# Shaping a minibinder against a bacterial VWA domain

The starting design was a 65-residue minibinder, modelled with a long helix lying across a mostly hydrophobic face of a bacterial VWA domain-containing protein.

Target sequence: MRRLPVFFVLDCSESMIGENLKKMTDGLQMIVGDLRKDPHALETAWVSVIAFAGVARTIVPLHEIASFYPPRLPVGGGTSLGAALRELTVQIDTQVRKTTHEAKGDWKPVVYLLTDGRPTDDTTAEVKRWKDHYASKVNLIAVGLGPSADLNILRQLTENVMLML

Starting binder: MKIRIEVVVDSGNGNDIFDIFKILLQLIKMIIRWYKKKDDDDDDDDDDLSTEEARRALKRIVRET

Backbone model:
């Protein structure tokens, strides 16, 4: 059975404190709860959660949804998108199964990047590295959460940009 | 020339982060159904969903929401 890896890369900066963090946690629970209702989706979908603010950290490594429990999301200062991209690439390289001559690997992963702000770190090198080596390996959907989101940086990462206003 | 999908979700009274997650869920479900169909046809097992196909799916979900 080939897996569909789904990575949630979530901005947990100070502007997200309170209802926004709760809504993200509730959203994760709703997604997993709905997917569990379909036996095929239950066997196929695998979920990971990466949180970033001043640093980036994988909160949940790629995990089957049958036993996934939405984590407590950390809070921090800053919006280190460059660090988030670096951490994401580590998780792709180590967690996503590649096709071999003996077995089919995972389906092309889906990545959801959600952010409400502008990067506070230097993203230049990591954006170039992403575009050169990773952008074709996944379907990245970038979501700008409100008017402060830096759409210019998101458009450099993917053609699939959503804006919540 | 790049074609960009900019899907604007009204953040007024009815749209918030949770509503975004509903859209993300529908996309996951469409992708899973799309890949299940490819497995059942036993065609080209390496035929991943392209960026263009994901974009069209996302646009349809937003239009139908």
């Amino acid at each position: 059975m080939r897996r569909l890896p789904v990575f949630f890369v979530l901005d947990c900066s100070e502007s997200m404190i309170g209802e926004n963090l709760k809504k993200m946690t509730d959203g994760l629970q709703m997604i997993v709860g709905d997917l569990r209702k379909d036996p095929h989706a239950l066997e196929t979908a695998w979920v990971s959660v990466i949180a970033f603010a001043g640093v980036a950290r994988t909160i949940v490594p790629l995990h089957e949804i049958a036993s996934f429990y939405p984590p407590r999301l950390p809070v921090g200062g800053g919006t280190s998108l460059g660090a988030a991209l670096r951490e994401l690439t580590v998780q792709i390289d180590t967690q996503v199964r590649k096709t071999t001559h003996e077995a089919k690997g995972d389906w092309k992963p889906v990545v959801y990047l959600l952010t409400d702000g502008r990067p506070t770190d230097d993203t230049t090198a990591e954006v170039k590295r992403w575009k050169d080596h990773y952008a074709s390996k996944v379907n990245l959907i970038a979501v700008g959460l409100g008017p402060s989101a830096d759409l210019n940086i998101l458009r450099q990462l993917t053609e699939n940009v959503m804006l919540m206003l | 020339m790049k074609i960009r999908i900019e899907v604007v979700v009204d953040s007024g009274n009815g749209n918030d982060i949770f509503d975004i997650f509903k859209i993300l869920l529908q996309l996951i479900k469409m992708i899973i159904r799309w890949y299940k169909k490819k497995d059942d046809d036993d065609d080209d097992d390496d035929d991943d969903l392209s960026t263009e196909e994901a974009r069209r799916a996302l646009k349809r979900i937003v239009r139908e929401t």

The binder's V7 and V9 paired with the target strand at V161 to L163 and with L165 just beyond it. Its long helix presented I17, F21, L24, L25, I28 and I32, and an acidic loop led to a second helix that set L58 against target I141 and M162.

All structures and outcomes here were computed, and none was measured experimentally. Each candidate carried swaps in the binder and was compared with the template, the best design up to that point.

## Candidate 1

I20->L + I32->L was predicted to leave binding about the same. In the long helix, L20 added target L114 and M162 to its neighbours, while L32 added target T44. These extra contacts brought no clear gain, and the template stayed.

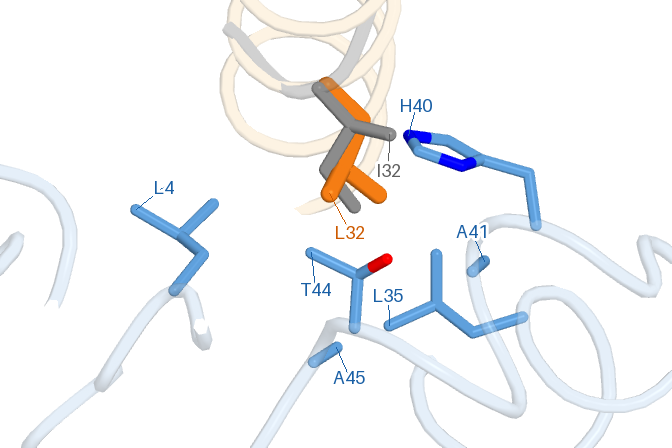
I32->L near target L4, A41 and T44, with the old side chain gray, the new one orange and target residues blue. Here and below, any dashes link polar atoms that lie close in one sampled model; only those that persist from model to model count as bonds in the text.

## Candidate 2

Predicted binding after I3->N + N15->S + F21->M + I28->T was stronger. Position 3 still made no steady contact, but S15, in the loop before the helix, reached target M164 and the backbone of L165. Flexible M21 kept target F8, G27, L28 and I31 while releasing M24 and L114. T28 gave up target V6 but offered a side-chain hydrogen bond to Y112, plausibly satisfying that hydroxyl in greasy surroundings. No swap could be credited alone, and all four entered the template.

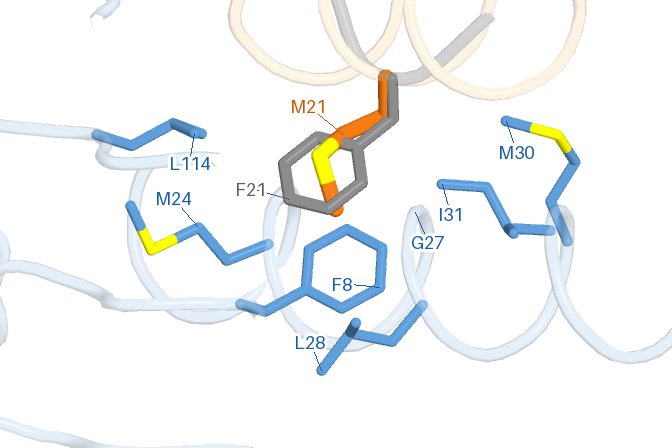
F21->M among target F8, M24, G27, L28 and I31.

## Candidate 3

Introducing R4->Q + M21->I + L24->F decreased the predicted affinity. Q4 lost the arginine's contacts with target R155 and E159. Branched I21 touched target M30 but no longer reached F8 or L28, suggesting a shallower fit, although F24 added target L114 and V143. The template was retained.

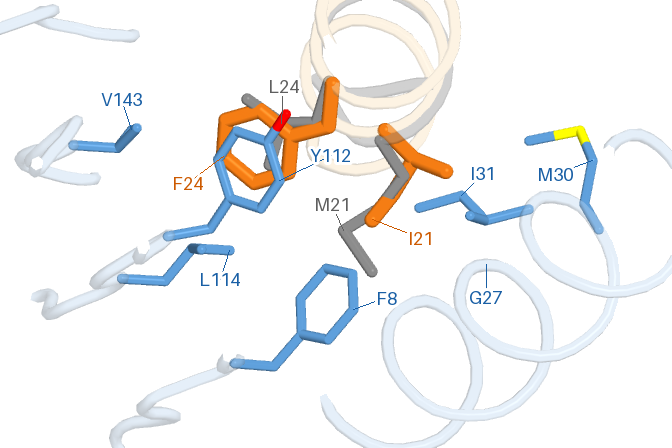
M21->I + L24->F beside target F8, I31, Y112 and L114.

## Candidate 4

The computed effect of V9->I + D10->Y + Y35->F on target engagement was negligible. The strand pairing slipped by one residue, with Y10 taking over V9's backbone bonds to target L163 and L165. F35 kept target L4 and W107 without needing a hydroxyl. None was carried forward.

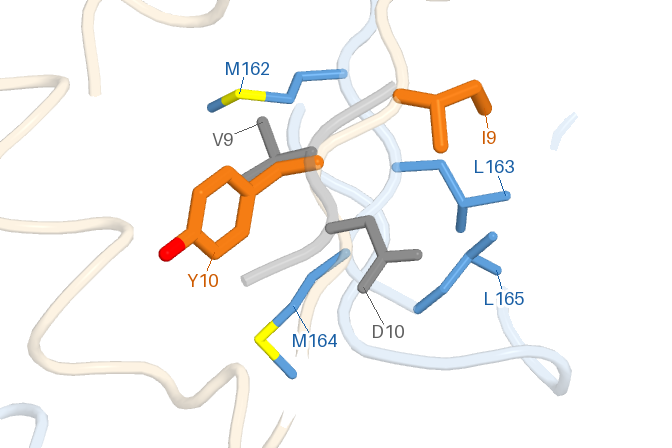
V9->I + D10->Y along target M162 to L165.

## Candidate 5

The E6->L + S15->Y variant had a predicted affinity similar to the template's. L6 traded a salt bridge with target R155 for contact with N160 and backbone pairing with V161. Y15 lost the serine's bond to target L165 and only grazed M164. Gains and losses may have cancelled, and the template stood.

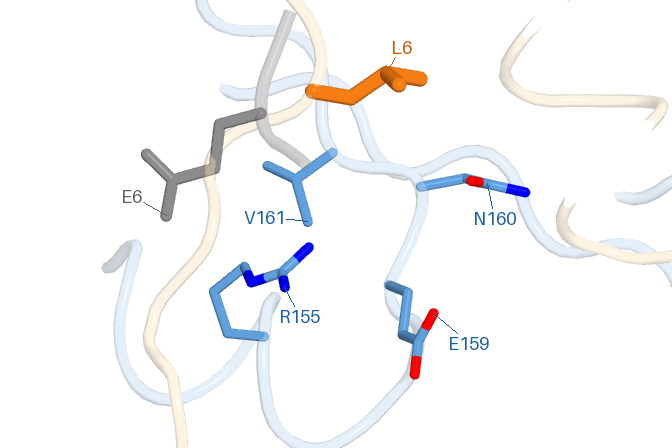
E6->L near target R155, N160 and V161.

## Candidate 6

E6->I + V8->I was predicted to improve binding. The strand changed register: I6 gave up the salt bridge and paired with target V161 and L163, I8 also paired with L163, and both leaned on M162. Binder I5 settled against target L151, R155 and V161. Isoleucine favors extended backbone and covers hydrophobic surface, which may explain the gain. This became the template.

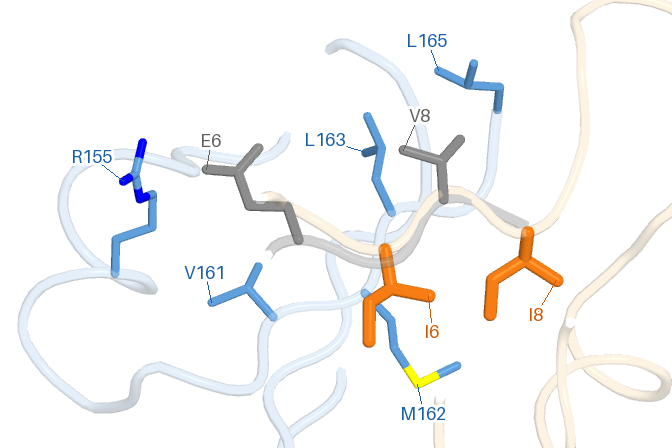
E6->I + V8->I along target V161, M162 and L163.

## Candidate 7

Modelled binding after I5->V + D45->E + L58->K was much weaker. V5 lost the isoleucine's side-chain contacts as the strand shifted, and E45 lost a marginal touch on target K104. K58 abandoned target I141 and M162, a greasy patch probably ill-suited to a charge. The swaps were discarded.

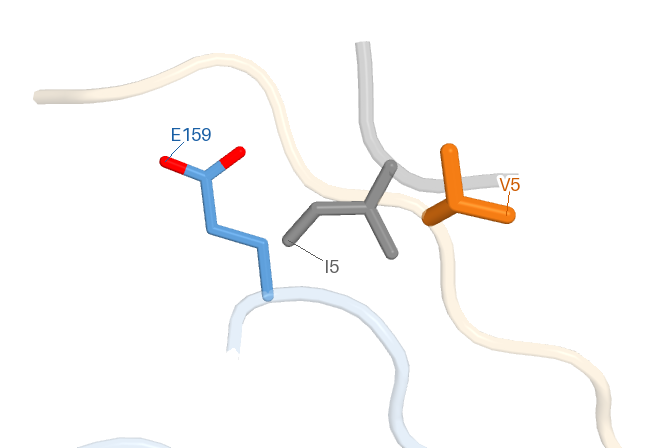
I5->V near target E159, with the old binder laid onto the new pose.

## Candidate 8

Introducing N3->D + I17->F + L25->H + K29->N lowered the expected affinity. D3 put a negative charge near target E159, and F17 gained target M16 and L114 but lost M164. More polar H25 lost target L35, while N29 broke the salt bridge to target D34. Any of these could have contributed, and the template stayed.

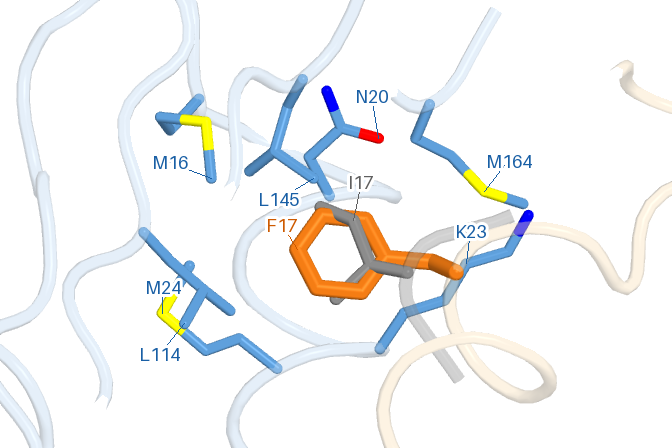
I17->F among target M16, M24, L114, L145 and M164.

## Candidate 9

With Y35->F + D39->L, computed target engagement fell. Both helix positions kept their partners, including target W107, so the local contacts did not explain it. Farther away, binder D48 and R55 lost hydrogen bonds to the backbone of target K108 and E159, respectively. Neither swap was kept.

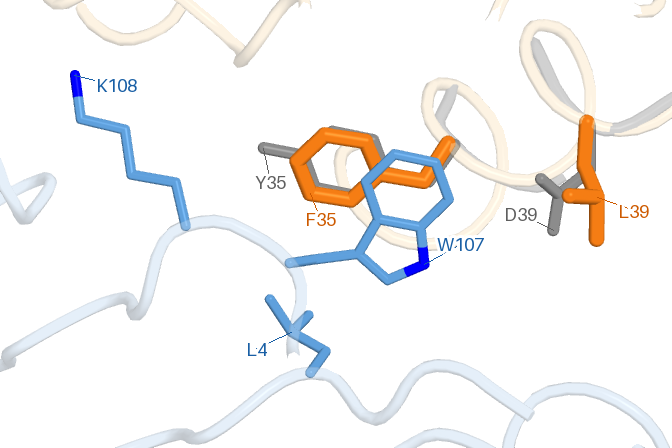
Y35->F + D39->L beside target L4, W107 and K108.

## Candidate 10

The L25->F + Y35->K + D48->K variant had a far lower predicted affinity than the template. F25 touched the same residues as leucine, but K35 lost target L4, and K48 lost the hold on target K108. Two new lysines near that basic loop may have been repelled. The template was unchanged.

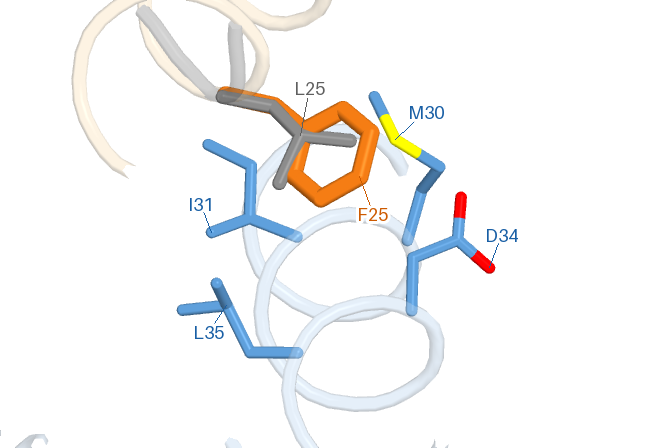
L25->F against target M30, I31, D34 and L35.

## Candidate 11

I17->S + L25->F + T28->I + L49->R was predicted to weaken binding sharply. Small, polar S17 kept only target K23, vacating the site by M24 and L145, which was probably costly. F25 lost target M30, I28 regained V6 but lost the hydrogen bond to Y112, and R49 lost a backbone bond to target N139. All were dropped.

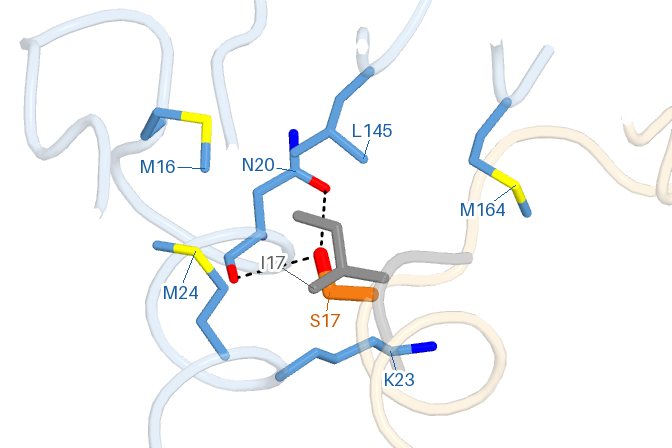
I17->S near target N20, K23, M24 and L145.

## Candidate 12

Predicted binding after I6->W + L24->V + T28->F was far weaker. W6 lost target M162 and L163, while V24 lost its backbone bond to target Y112. F28 reached widely, to target V6, F8, A45 and V47, but lacked threonine's hydroxyl. The bulky rings may have disturbed the seating of strand and helix. The template held.

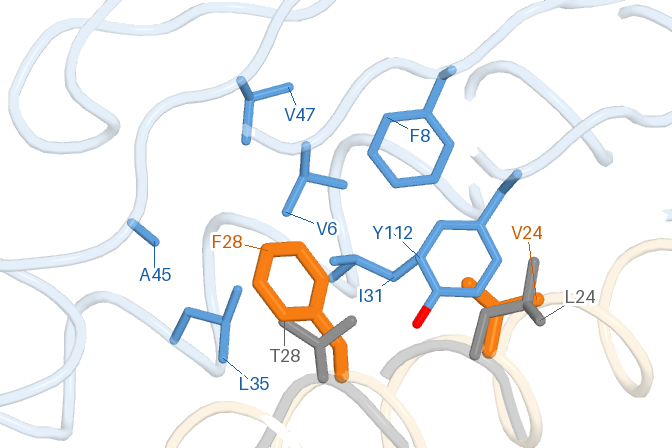
T28->F + L24->V among target V6, F8, I31, L35 and Y112.

## Candidate 13

Introducing L24->I + K29->R + D39->F + L58->F reduced the modelled affinity. R29 preserved the salt bridge to target D34, F58 added target V161, and F39 lost target W107. Like valine before it, I24 gained target F8 and I31 but lost the backbone bond to Y112, hinting that β-branching suited this helix position poorly. None was adopted.

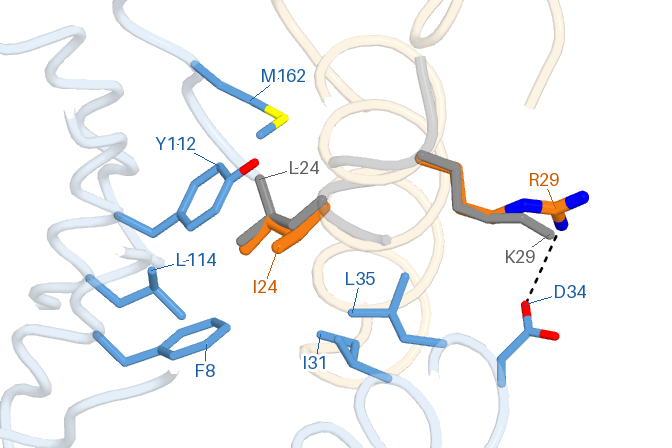
L24->I + K29->R near target F8, I31, D34 and Y112.

## Candidate 14

I5->P + L49->I + R55->A had little computed effect on target engagement. P5 shed most of the isoleucine's contacts, and A55 lost the bond to the backbone of target E159, while I49 kept its bond to target N139. A new salt bridge from binder R4 to target E159 may have compensated. The template remained.

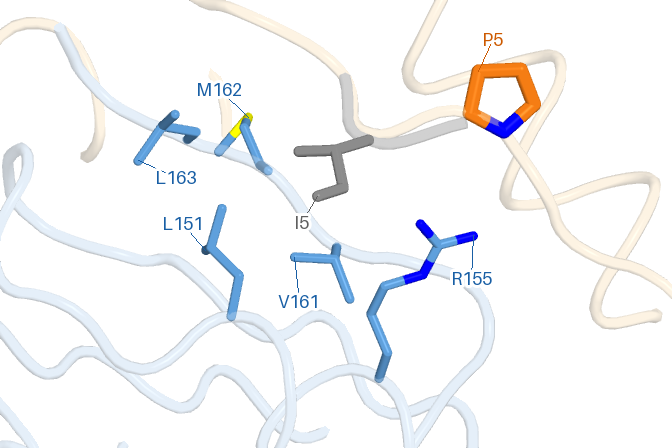
I5->P beside target L151, R155 and V161.

## Candidate 15

For the I32->L + A54->G variant, predicted affinity fell below the template's. L32 again added target T44, while G54 lost faint contacts with target N139 and N160, and the strand shifted. Glycine may have loosened the second helix, though it was not tested alone. Both swaps were set aside.

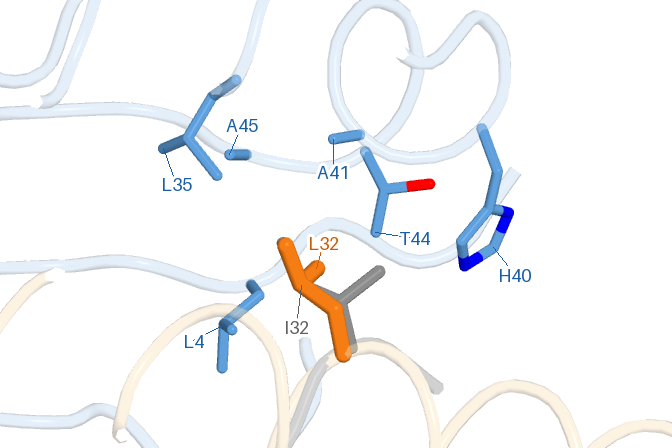
I32->L near target L4, H40, A41 and T44.

## Candidate 16

D16->P + I20->A + D45->P + L49->I was predicted to make little difference to binding. P16 lost the salt bridge to target K23, and A20 lost target V143 but kept M164. P45 rested against target K104, and I49 again held N139. Neither lost contact appeared essential, but the template stayed.

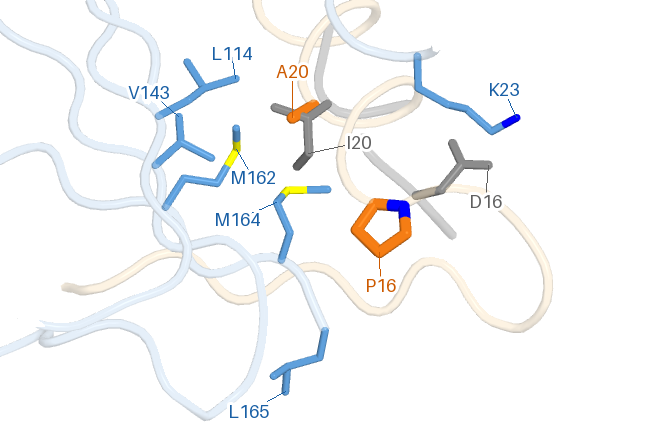
I20->A + D16->P near target K23, V143 and M164.

## Candidate 17

Expected binding after D16->E + I17->L + L27->T was weaker. E16 lost the salt bridge to target K23, and L17 lost target M164. T27 only brushed target I141, where leucine had rested firmly, so a smaller, polar residue may have left that surface poorly covered. The template was kept.

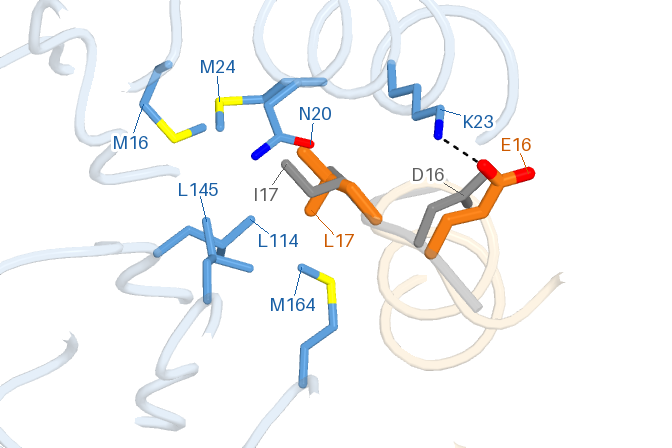
I17->L + D16->E near target K23, M24, L145 and M164.

## Candidate 18

Introducing V7->I + I17->L + D47->R increased the predicted affinity. I7 paired with target V161 and L163 and lay against M162, while I6 replaced I5 at target L151. L17 again lost target M164, and R47 eased away from target W107. Since I17->L had also appeared in a poorer candidate, the reseated strand was a plausible but unproven cause. All three entered the template.

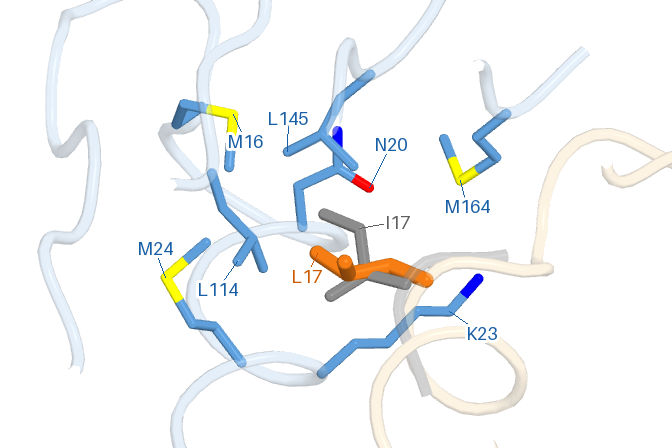
I17->L among target N20, K23, M24 and L145.

## Candidate 19

With I32->L + D40->E, computed target engagement was comparable to the template's. L32 added target T44 and A45, and position 40 made no steady contact either way. Again a wider reach at position 32 brought no clear benefit, and neither swap was kept.

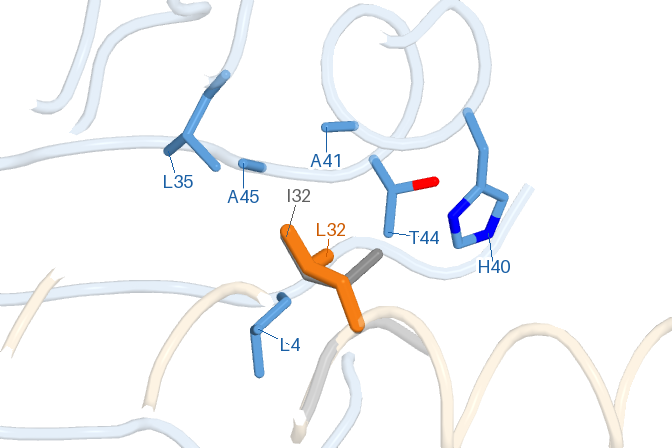
I32->L beside target L4, A41, T44 and A45.

## What this target wants from a binder

Candidate 18 was the best overall, carrying the swaps from candidates 2, 6 and 18. Its predicted binding was far better than the starting design's, with a confidently modelled interface.

Final binder: MKNRIIIIVDSGNGSDLFDIMKILLQLTKMIIRWYKKKDDDDDDDDRDLSTEEARRALKRIVRET

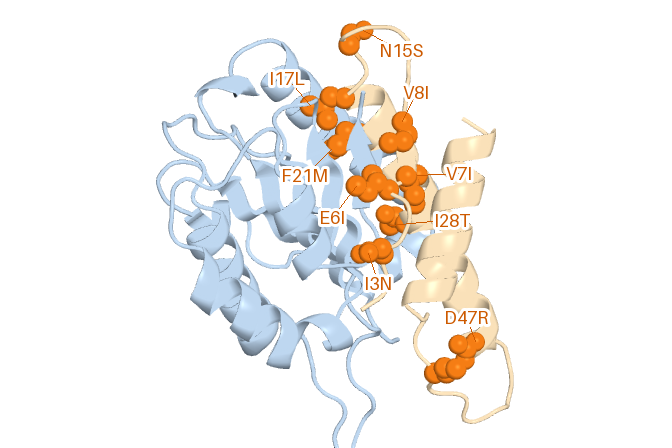
The final complex, with the target pale blue, the binder pale orange and side chains that differ from the start as orange spheres.

The predictions favored a β-branched, hydrophobic strand at binder positions 6 to 9, pairing with target V161 to L165 and covering L151 and M162. Along the long helix, they favored medium-sized nonpolar residues: isoleucine or leucine at 17 and 32, methionine at 21, and leucine at 24, 25 and 27. Position 28 did well with a small hydroxyl-bearing side chain beside target Y112, and L58 covered target I141 and M162.

Around that core, the favored design kept an aromatic residue at 35 by target W107, a positive charge at 29 facing target D34, and aspartates at 44, 46 and 48 by target R2, K104 and K108.

Because swaps came in groups, the cautions are inferences. The predictions argued against polar residues at 17, 25, 27 and 58, β-branching at 21 or 24, large rings at 6, 25 or 28, lysines near the target's basic loop, and glycine in the second helix. Touching more target residues did not by itself improve predicted binding.